# Minibinder substitutions against TsaE

The target is tRNA threonylcarbamoyladenosine biosynthesis protein TsaE from Alphaproteobacteria.

Target sequence: MTTNLPLPFCHDLADEAATIAFGRGIAALLRPGDVVALWGDLGAGKSCLARAIIMARKPEENEAPSPTFTLVQTYGDIWHFDLYRIREADEIYELGWDEAREDGILLIEWPDRLGTLLPENRLDITLTFPSPDRPDRRMICLTASPAWLDRWSAFRALVP

Starting binder sequence: SFDKRYPPEELEEVLEEAKEKAVEYFKVLKEEIENADLDDLDYFALAIEFANNSAPEYRAAFKQLSFEESVEVMKEVVEKLLSQ

The predicted pose of the binder on its target:
């Protein structure tokens, strides 16, 4: 039981509104201490999904832009990292990594920039472009470490 | 781009090694995979999981694949996994 990984799944998102709705669903299932890695190329919708998660959990926030130049922005217990411009993985410690890891909810764009510092215990969300002839559509794929198994049926239920 | 782009012959060689690594990686999920009715989206999800948790050279190779190519590679991986 505890050695099995949650079986990964994908879902087709028709447009930006579908991405936002899915993000709201994800937000409701997150807990303190969760690490969410957001994968995908430029323009795939990572920032849109991050904003949807932040605004669902912090409804007082009108904006939640990706912190592309500052690398990190906080919203209560939520730590939004955008690591596109990080120079070296260990710079993350100057951004409050140790504090974030204690009990924050971490949303990490461009997680491959962390290399071995990327926590093994995490939710991975990947946004891709399913085909060039449908530019507004995205595919969202969810994968996770074994610690997420007890919530996995709830995540799968986000797919209509 | 942070990832290497392989020419075709080199890509084929890296992918063969990546398939062997993927078979080993998914042993812990063998029972779940055996009991699932996998469609193409499920095979793609397995490819994504492997890529996101593998060495940079294998991740780079998988990122060069189309959706259809990724599904086909993962069908081969699952076939090998279940044959063990």

Every structure and outcome described here is a computational prediction, not a measurement.

## 1. Position 41

Lysine in place of Leu41, in binder helix 3, scores above the starting design and becomes the baseline. Leucine touches target Cys10 and Met139; lysine keeps Met139 and forms a salt bridge with target Asp12. Its long chain probably supplies both nonpolar packing and a complementary charge.

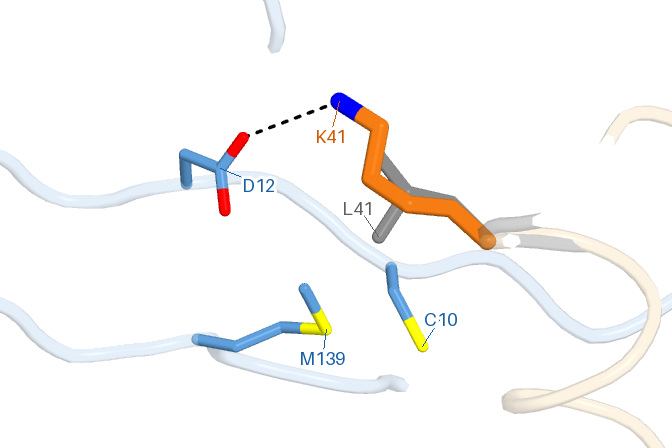
Lysine (orange) in place of Leu41 (gray), with target Cys10, Asp12 and Met139 (blue). In every panel, a dashed line is a polar contact in that particular model; the text counts only contacts that most of the models share.

## 2. Positions 48, 52 and 59

Phenylalanine in place of Ile48, serine in place of Asn52 and methionine in place of Arg59 score far below the baseline. Originally, Ile48 rests on target Thr126 and Cys141, and the other two meet target Trp39. The mutant cannot be placed reliably, leaving the cause unresolved.

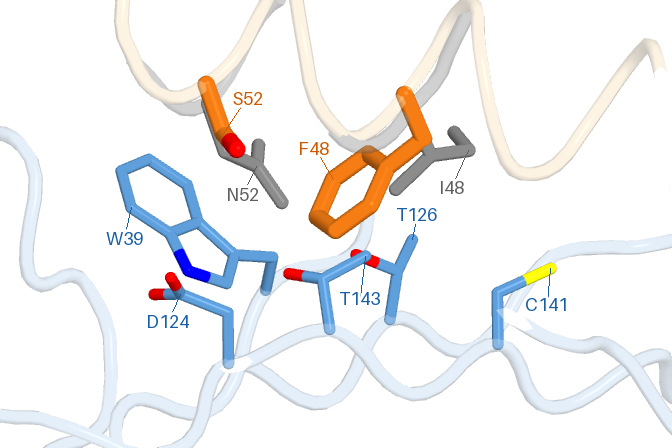
Serine at 52 and phenylalanine at 48, with target Trp39, Thr126 and Cys141.

## 3. Positions 32, 52 and 53

Tryptophan in place of Glu32, phenylalanine in place of Asn52 and histidine in place of Asn53 score about level with the baseline and are not kept. Trp32 exchanges target Thr3 for Leu7. Phe52 adds packing on target Asp124 but loses the hydrogen bond to target Thr126, while His53 remains peripheral. Gains and losses may cancel.

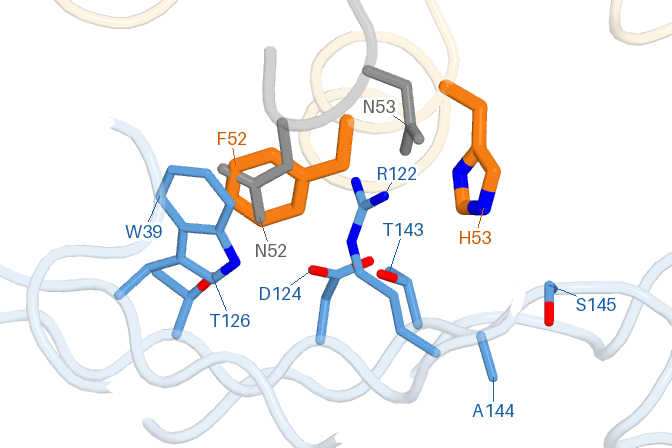
Phenylalanine at 52 and histidine at 53, with target Trp39, Arg122 and Asp124.

## 4. Position 41

Histidine in place of Lys41 is disfavored by the calculation. It contacts target Cys10 and Met139, but a hydrogen bond replaces the salt bridge to target Asp12. Histidine is mostly neutral, which suggests that charge matters here.

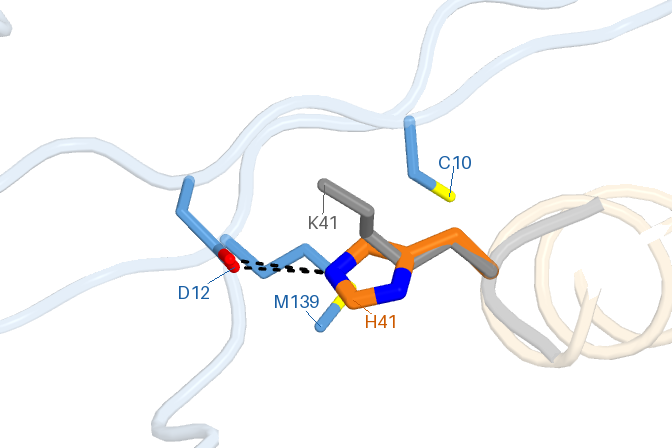
Histidine at 41, with target Cys10, Asp12 and Met139.

## 5. Position 52

Proline in place of Asn52, in helix 3, is computed to be favorable and is carried forward. It gives up contact with target Trp39 and hydrogen bonds to target Arg122 and Thr126, so local contacts do not explain the gain. Changes elsewhere may contribute: binder Tyr25 reaches target Leu5, and binder Asp3 no longer sits near the like charge of target Asp112.

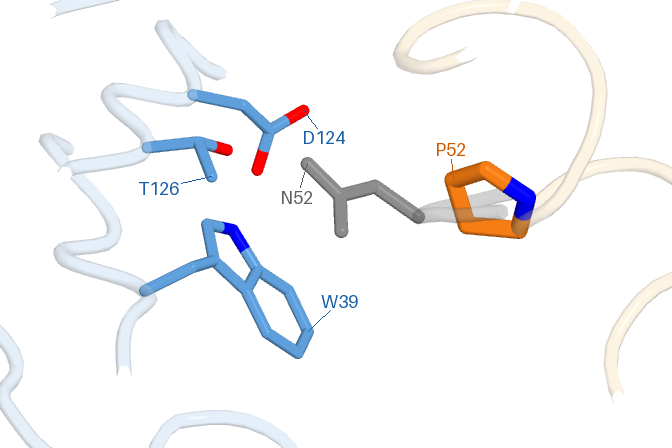
Proline at 52, with target Trp39, Asp124 and Thr126.

## 6. Position 29

Glutamine in place of Leu29, in a binder loop, is expected to reduce affinity greatly. It retains target Leu5 and hydrogen-bonds to the backbone of target Pro6, but loses target Leu7. Binder Tyr25 also leaves target Leu5. The polar bond apparently cannot make up for less hydrophobic cover on this target loop.

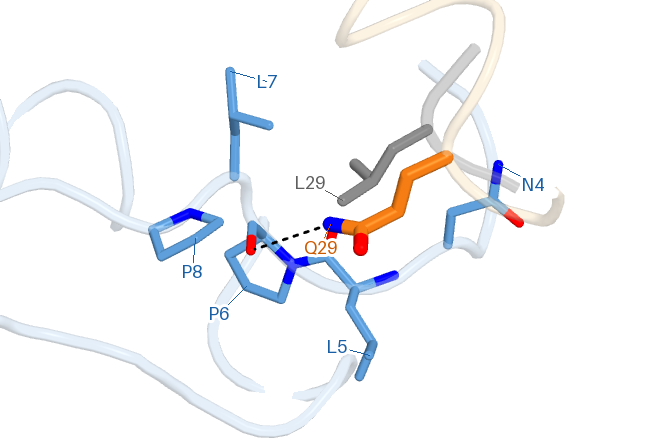
Glutamine at 29, with target Leu5, Pro6 and Leu7.

## 7. Position 49

Glutamine in place of Glu49, in helix 3, scores below the baseline. Both lie against target Pro8 and Thr143, and glutamine adds hydrogen bonds to that threonine and the target's Ala144 backbone. Binder Lys41 loses touch with target Cys10, but the contacts offer no clear explanation.

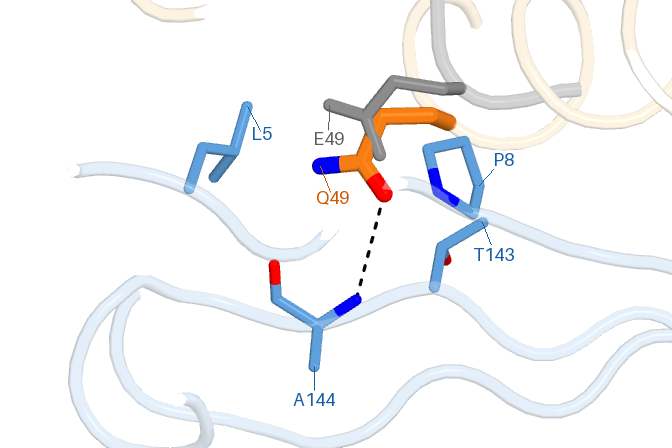
Glutamine at 49, with target Pro8, Thr143 and Ala144.

## 8. Position 44

The calculation strongly disfavors leucine in place of Phe44, in helix 3. The ring covers target strand residues Met139 and Cys141, whereas leucine only grazes the methionine. Binder Ile48 also loses target Thr126, and binder Phe67 loses target Met139. A broad aromatic face seems to seat the helix against the strands.

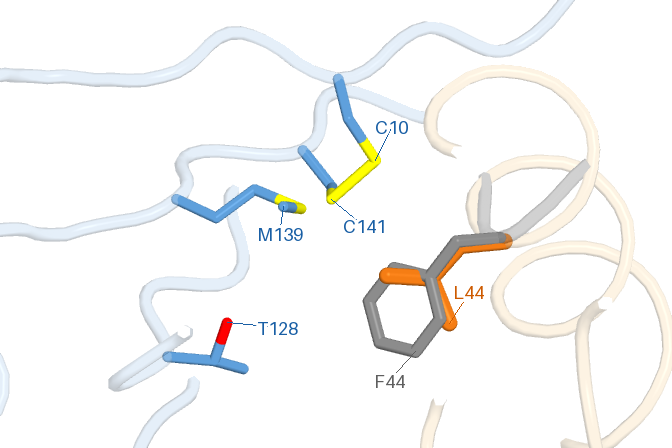
Leucine at 44, with target Met139 and Cys141.

## 9. Positions 28, 45 and 48

Glutamate in place of Val28, glycine in place of Ala45 and valine in place of Ile48 are computed to be very unfavorable. Glu28 loses target Leu5, and Gly45 gives up close packing on target Pro8 and Phe9, while Val48 keeps isoleucine's partners. Reduced nonpolar surface and a glycine-loosened helix 3 are plausible, unseparated causes.

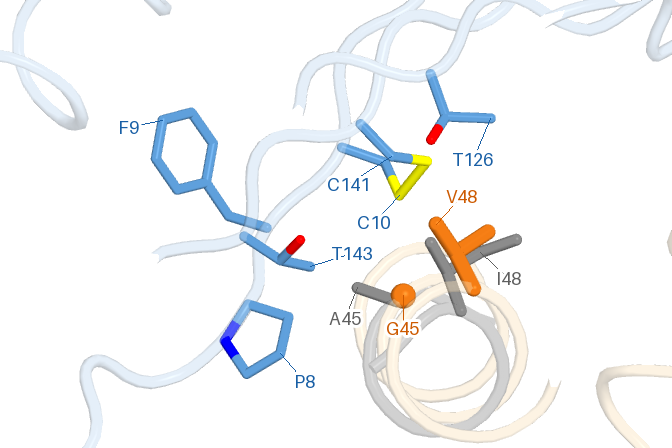
Valine at 48 and glycine at 45, with target Pro8, Phe9, Thr126 and Cys141.

## 10. Positions 32, 49 and 52

Leucine in place of Glu32, glutamine in place of Glu49 and asparagine in place of Pro52 are expected to enhance affinity, and all enter the baseline. Asn52 regains target Trp39, Arg122 and Thr126; Gln49 packs as glutamate does; Leu32 has no lasting partner. Binder Phe44, Asn53 and Arg59 gain target Thr128, Arg122 and Trp39, respectively. Both Gln49 and Asn52 lose their single-substitution comparisons, so context appears to matter.

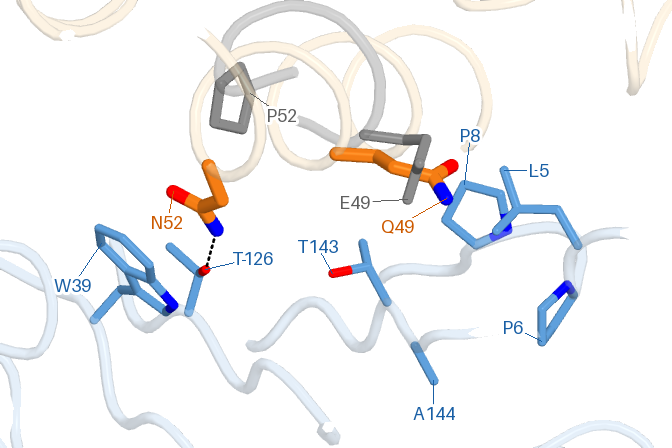
Glutamine at 49 and asparagine at 52, with target Pro8, Trp39, Thr126 and Thr143.

## 11. Positions 2, 53 and 67

A mutant with aspartate in place of both Phe2 and Phe67, and alanine in place of Asn53, scores far below the baseline. Aromatic packing on target Arg113 and Met139 disappears, and Asp2 approaches the like-charged target Asp112. Ala53 cannot keep the hydrogen bond to target Arg122, and binder Lys63 loses its salt bridge with target Asp41. Any of these could contribute.

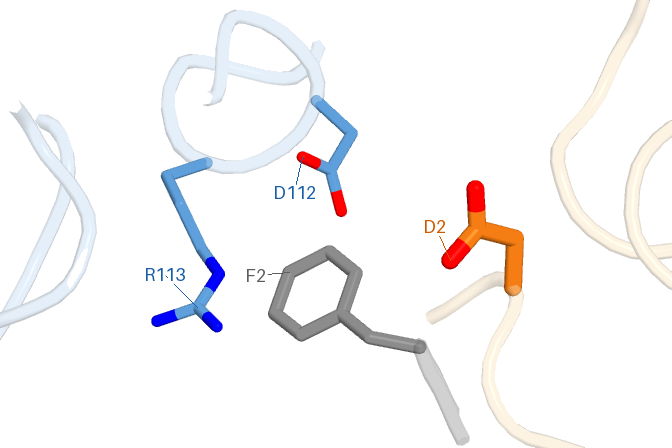
Aspartate at 2, with target Asp112 and Arg113.

## 12. Positions 2, 41 and 49

Tyrosine in place of Phe2, histidine in place of Lys41 and glutamate in place of Gln49 are strongly disfavored by the calculation. Tyr2 loses target Arg113, and His41 again forfeits the salt bridge to target Asp12, while Glu49 keeps the same partners. Histidine's result in mutant 4 suggests it accounts for some of the drop.

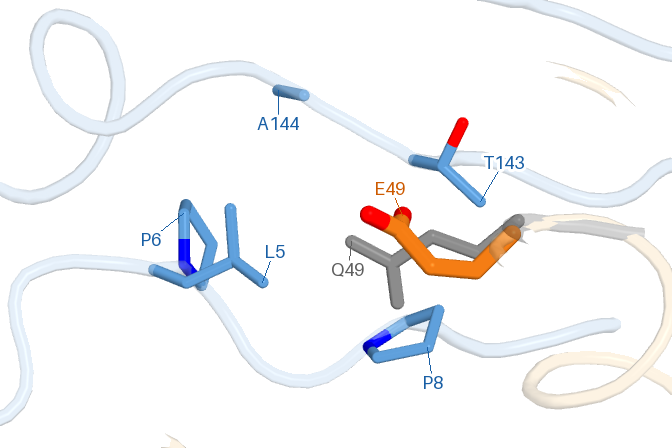
Glutamate at 49, with target Pro8 and Thr143.

## 13. Positions 41, 48 and 52

Arginine in place of Lys41, methionine in place of Ile48 and serine in place of Asn52 are expected to reduce affinity sharply. Arg41 and Met48 preserve their predecessors' contacts, but the shorter Ser52 drops the hydrogen bond to target Thr126. Proline and phenylalanine lose that bond without an overall penalty, so side-chain shape or flexibility may also matter.

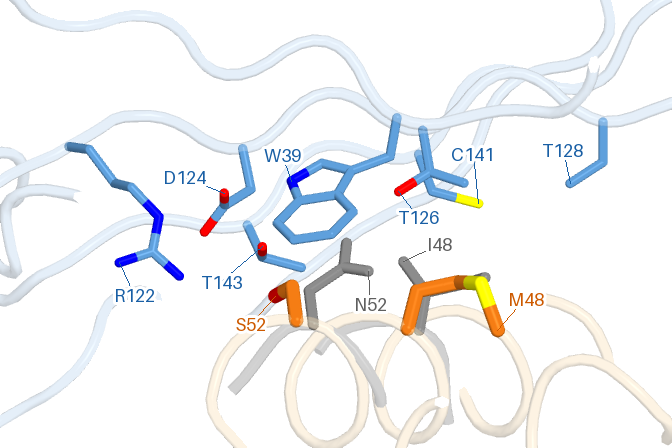
Serine at 52 and methionine at 48, with target Trp39, Thr126 and Cys141.

## 14. Positions 29, 32 and 60

Glutamine in place of Leu29, threonine in place of Leu32 and asparagine in place of Ala60 are favored by the calculation and join the baseline. Gln29 keeps target Leu5 and bonds to the target's Pro6 backbone. Thr32, in helix 2, adds hydrogen bonds to the backbone of target Thr3 and Leu5 and touches target Leu7. Position 60 stays unengaged. Thr32 may supply the cover missing in mutant 6, though its effect is not isolated.

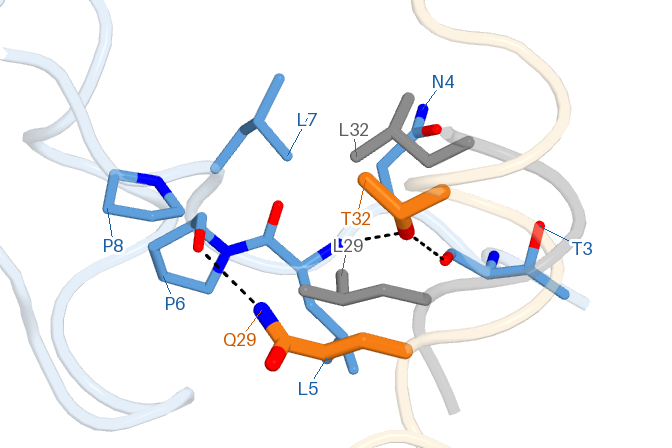
Glutamine at 29 and threonine at 32, with target Thr3, Leu5, Pro6 and Leu7.

## 15. Positions 2, 28 and 46

Aspartate in place of Phe2, isoleucine in place of Val28 and proline in place of Leu46 are computed to be highly unfavorable. In the baseline, Phe2 meets target Asp112 and Arg113, Val28 brushes target Leu5, and Leu46 lies against target Pro8. No dependable binding mode emerges for the mutant, so charge repulsion and distortion of helix 3 are only conjectures.

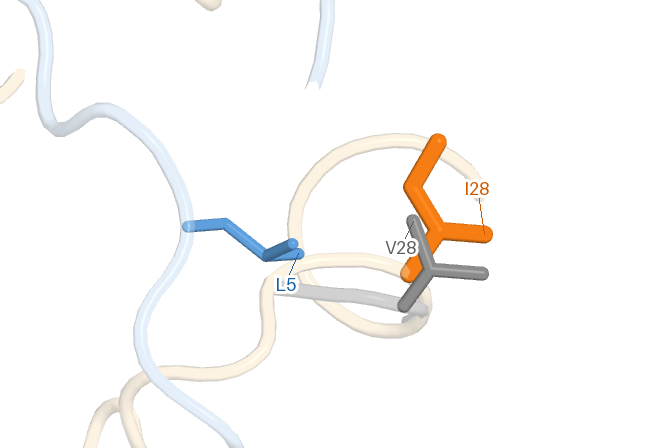
Isoleucine at 28, overlaid on the baseline's pose, with target Leu5.

## 16. Positions 29, 42 and 52

Glutamate in place of Gln29, leucine in place of Asp42 and alanine in place of Asn52 score far below the baseline. The substitutions remove amides that hydrogen-bond to target Pro6 and Thr126, and an aspartate that scarcely reaches target Pro8. The mutant's placement is too uncertain to identify a cause.

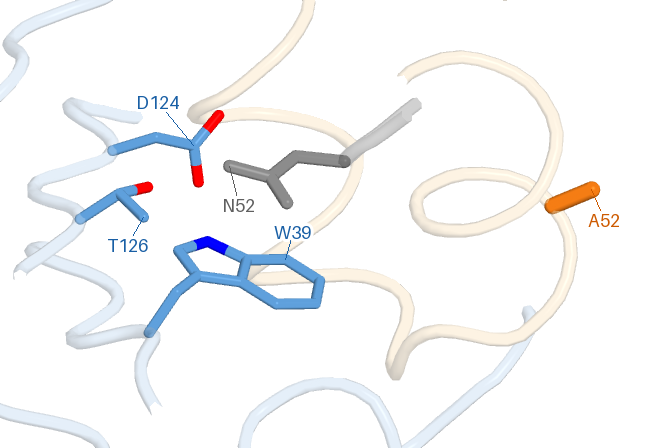
Alanine at 52, overlaid on the baseline's pose, with target Trp39 and Thr126.

## Final design and predicted preferences

Mutant 14 is the best overall, scoring far above the start with a confidently predicted interface. Its new residues are Gln29, Thr32, Lys41, Gln49 and Asn60.

Final binder sequence: SFDKRYPPEELEEVLEEAKEKAVEYFKVQKETIENADLDDKDYFALAIQFANNSAPEYRNAFKQLSFEESVEVMKEVVEKLLSQ

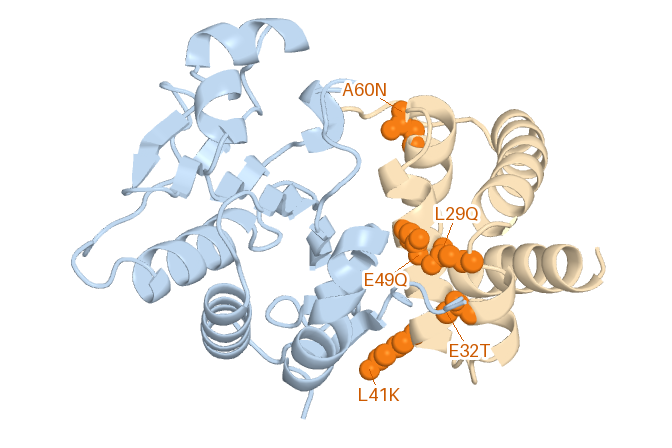
The final complex, with the target pale blue, the binder pale orange and side chains that differ from the start as orange spheres.

The predictions favor an interface centered on binder helix 3. Single substitutions support an aromatic ring at 44 over target Met139 and Cys141, and lysine at 41 beside target Asp12. Combined substitutions suggest keeping Ala45, Leu46 and Ile48 for nonpolar packing, with Phe2 and Phe67 contributing from outside the helix. Asparagines at 52 and 53 supply hydrogen bonds around target Arg122 and Thr126, although 52 also accepts proline.

The target's N-terminal loop appears to want its leucines covered, either by binder Leu29 or by Gln29 with Thr32, which also bond to its backbone. The predictions argue against glutamine at 29 alone, histidine at 41 and leucine at 44. More tentatively, they disfavor acidic residues at 2, 28, 29 and 67, glycine at 45, proline at 46, and serine or alanine at 52.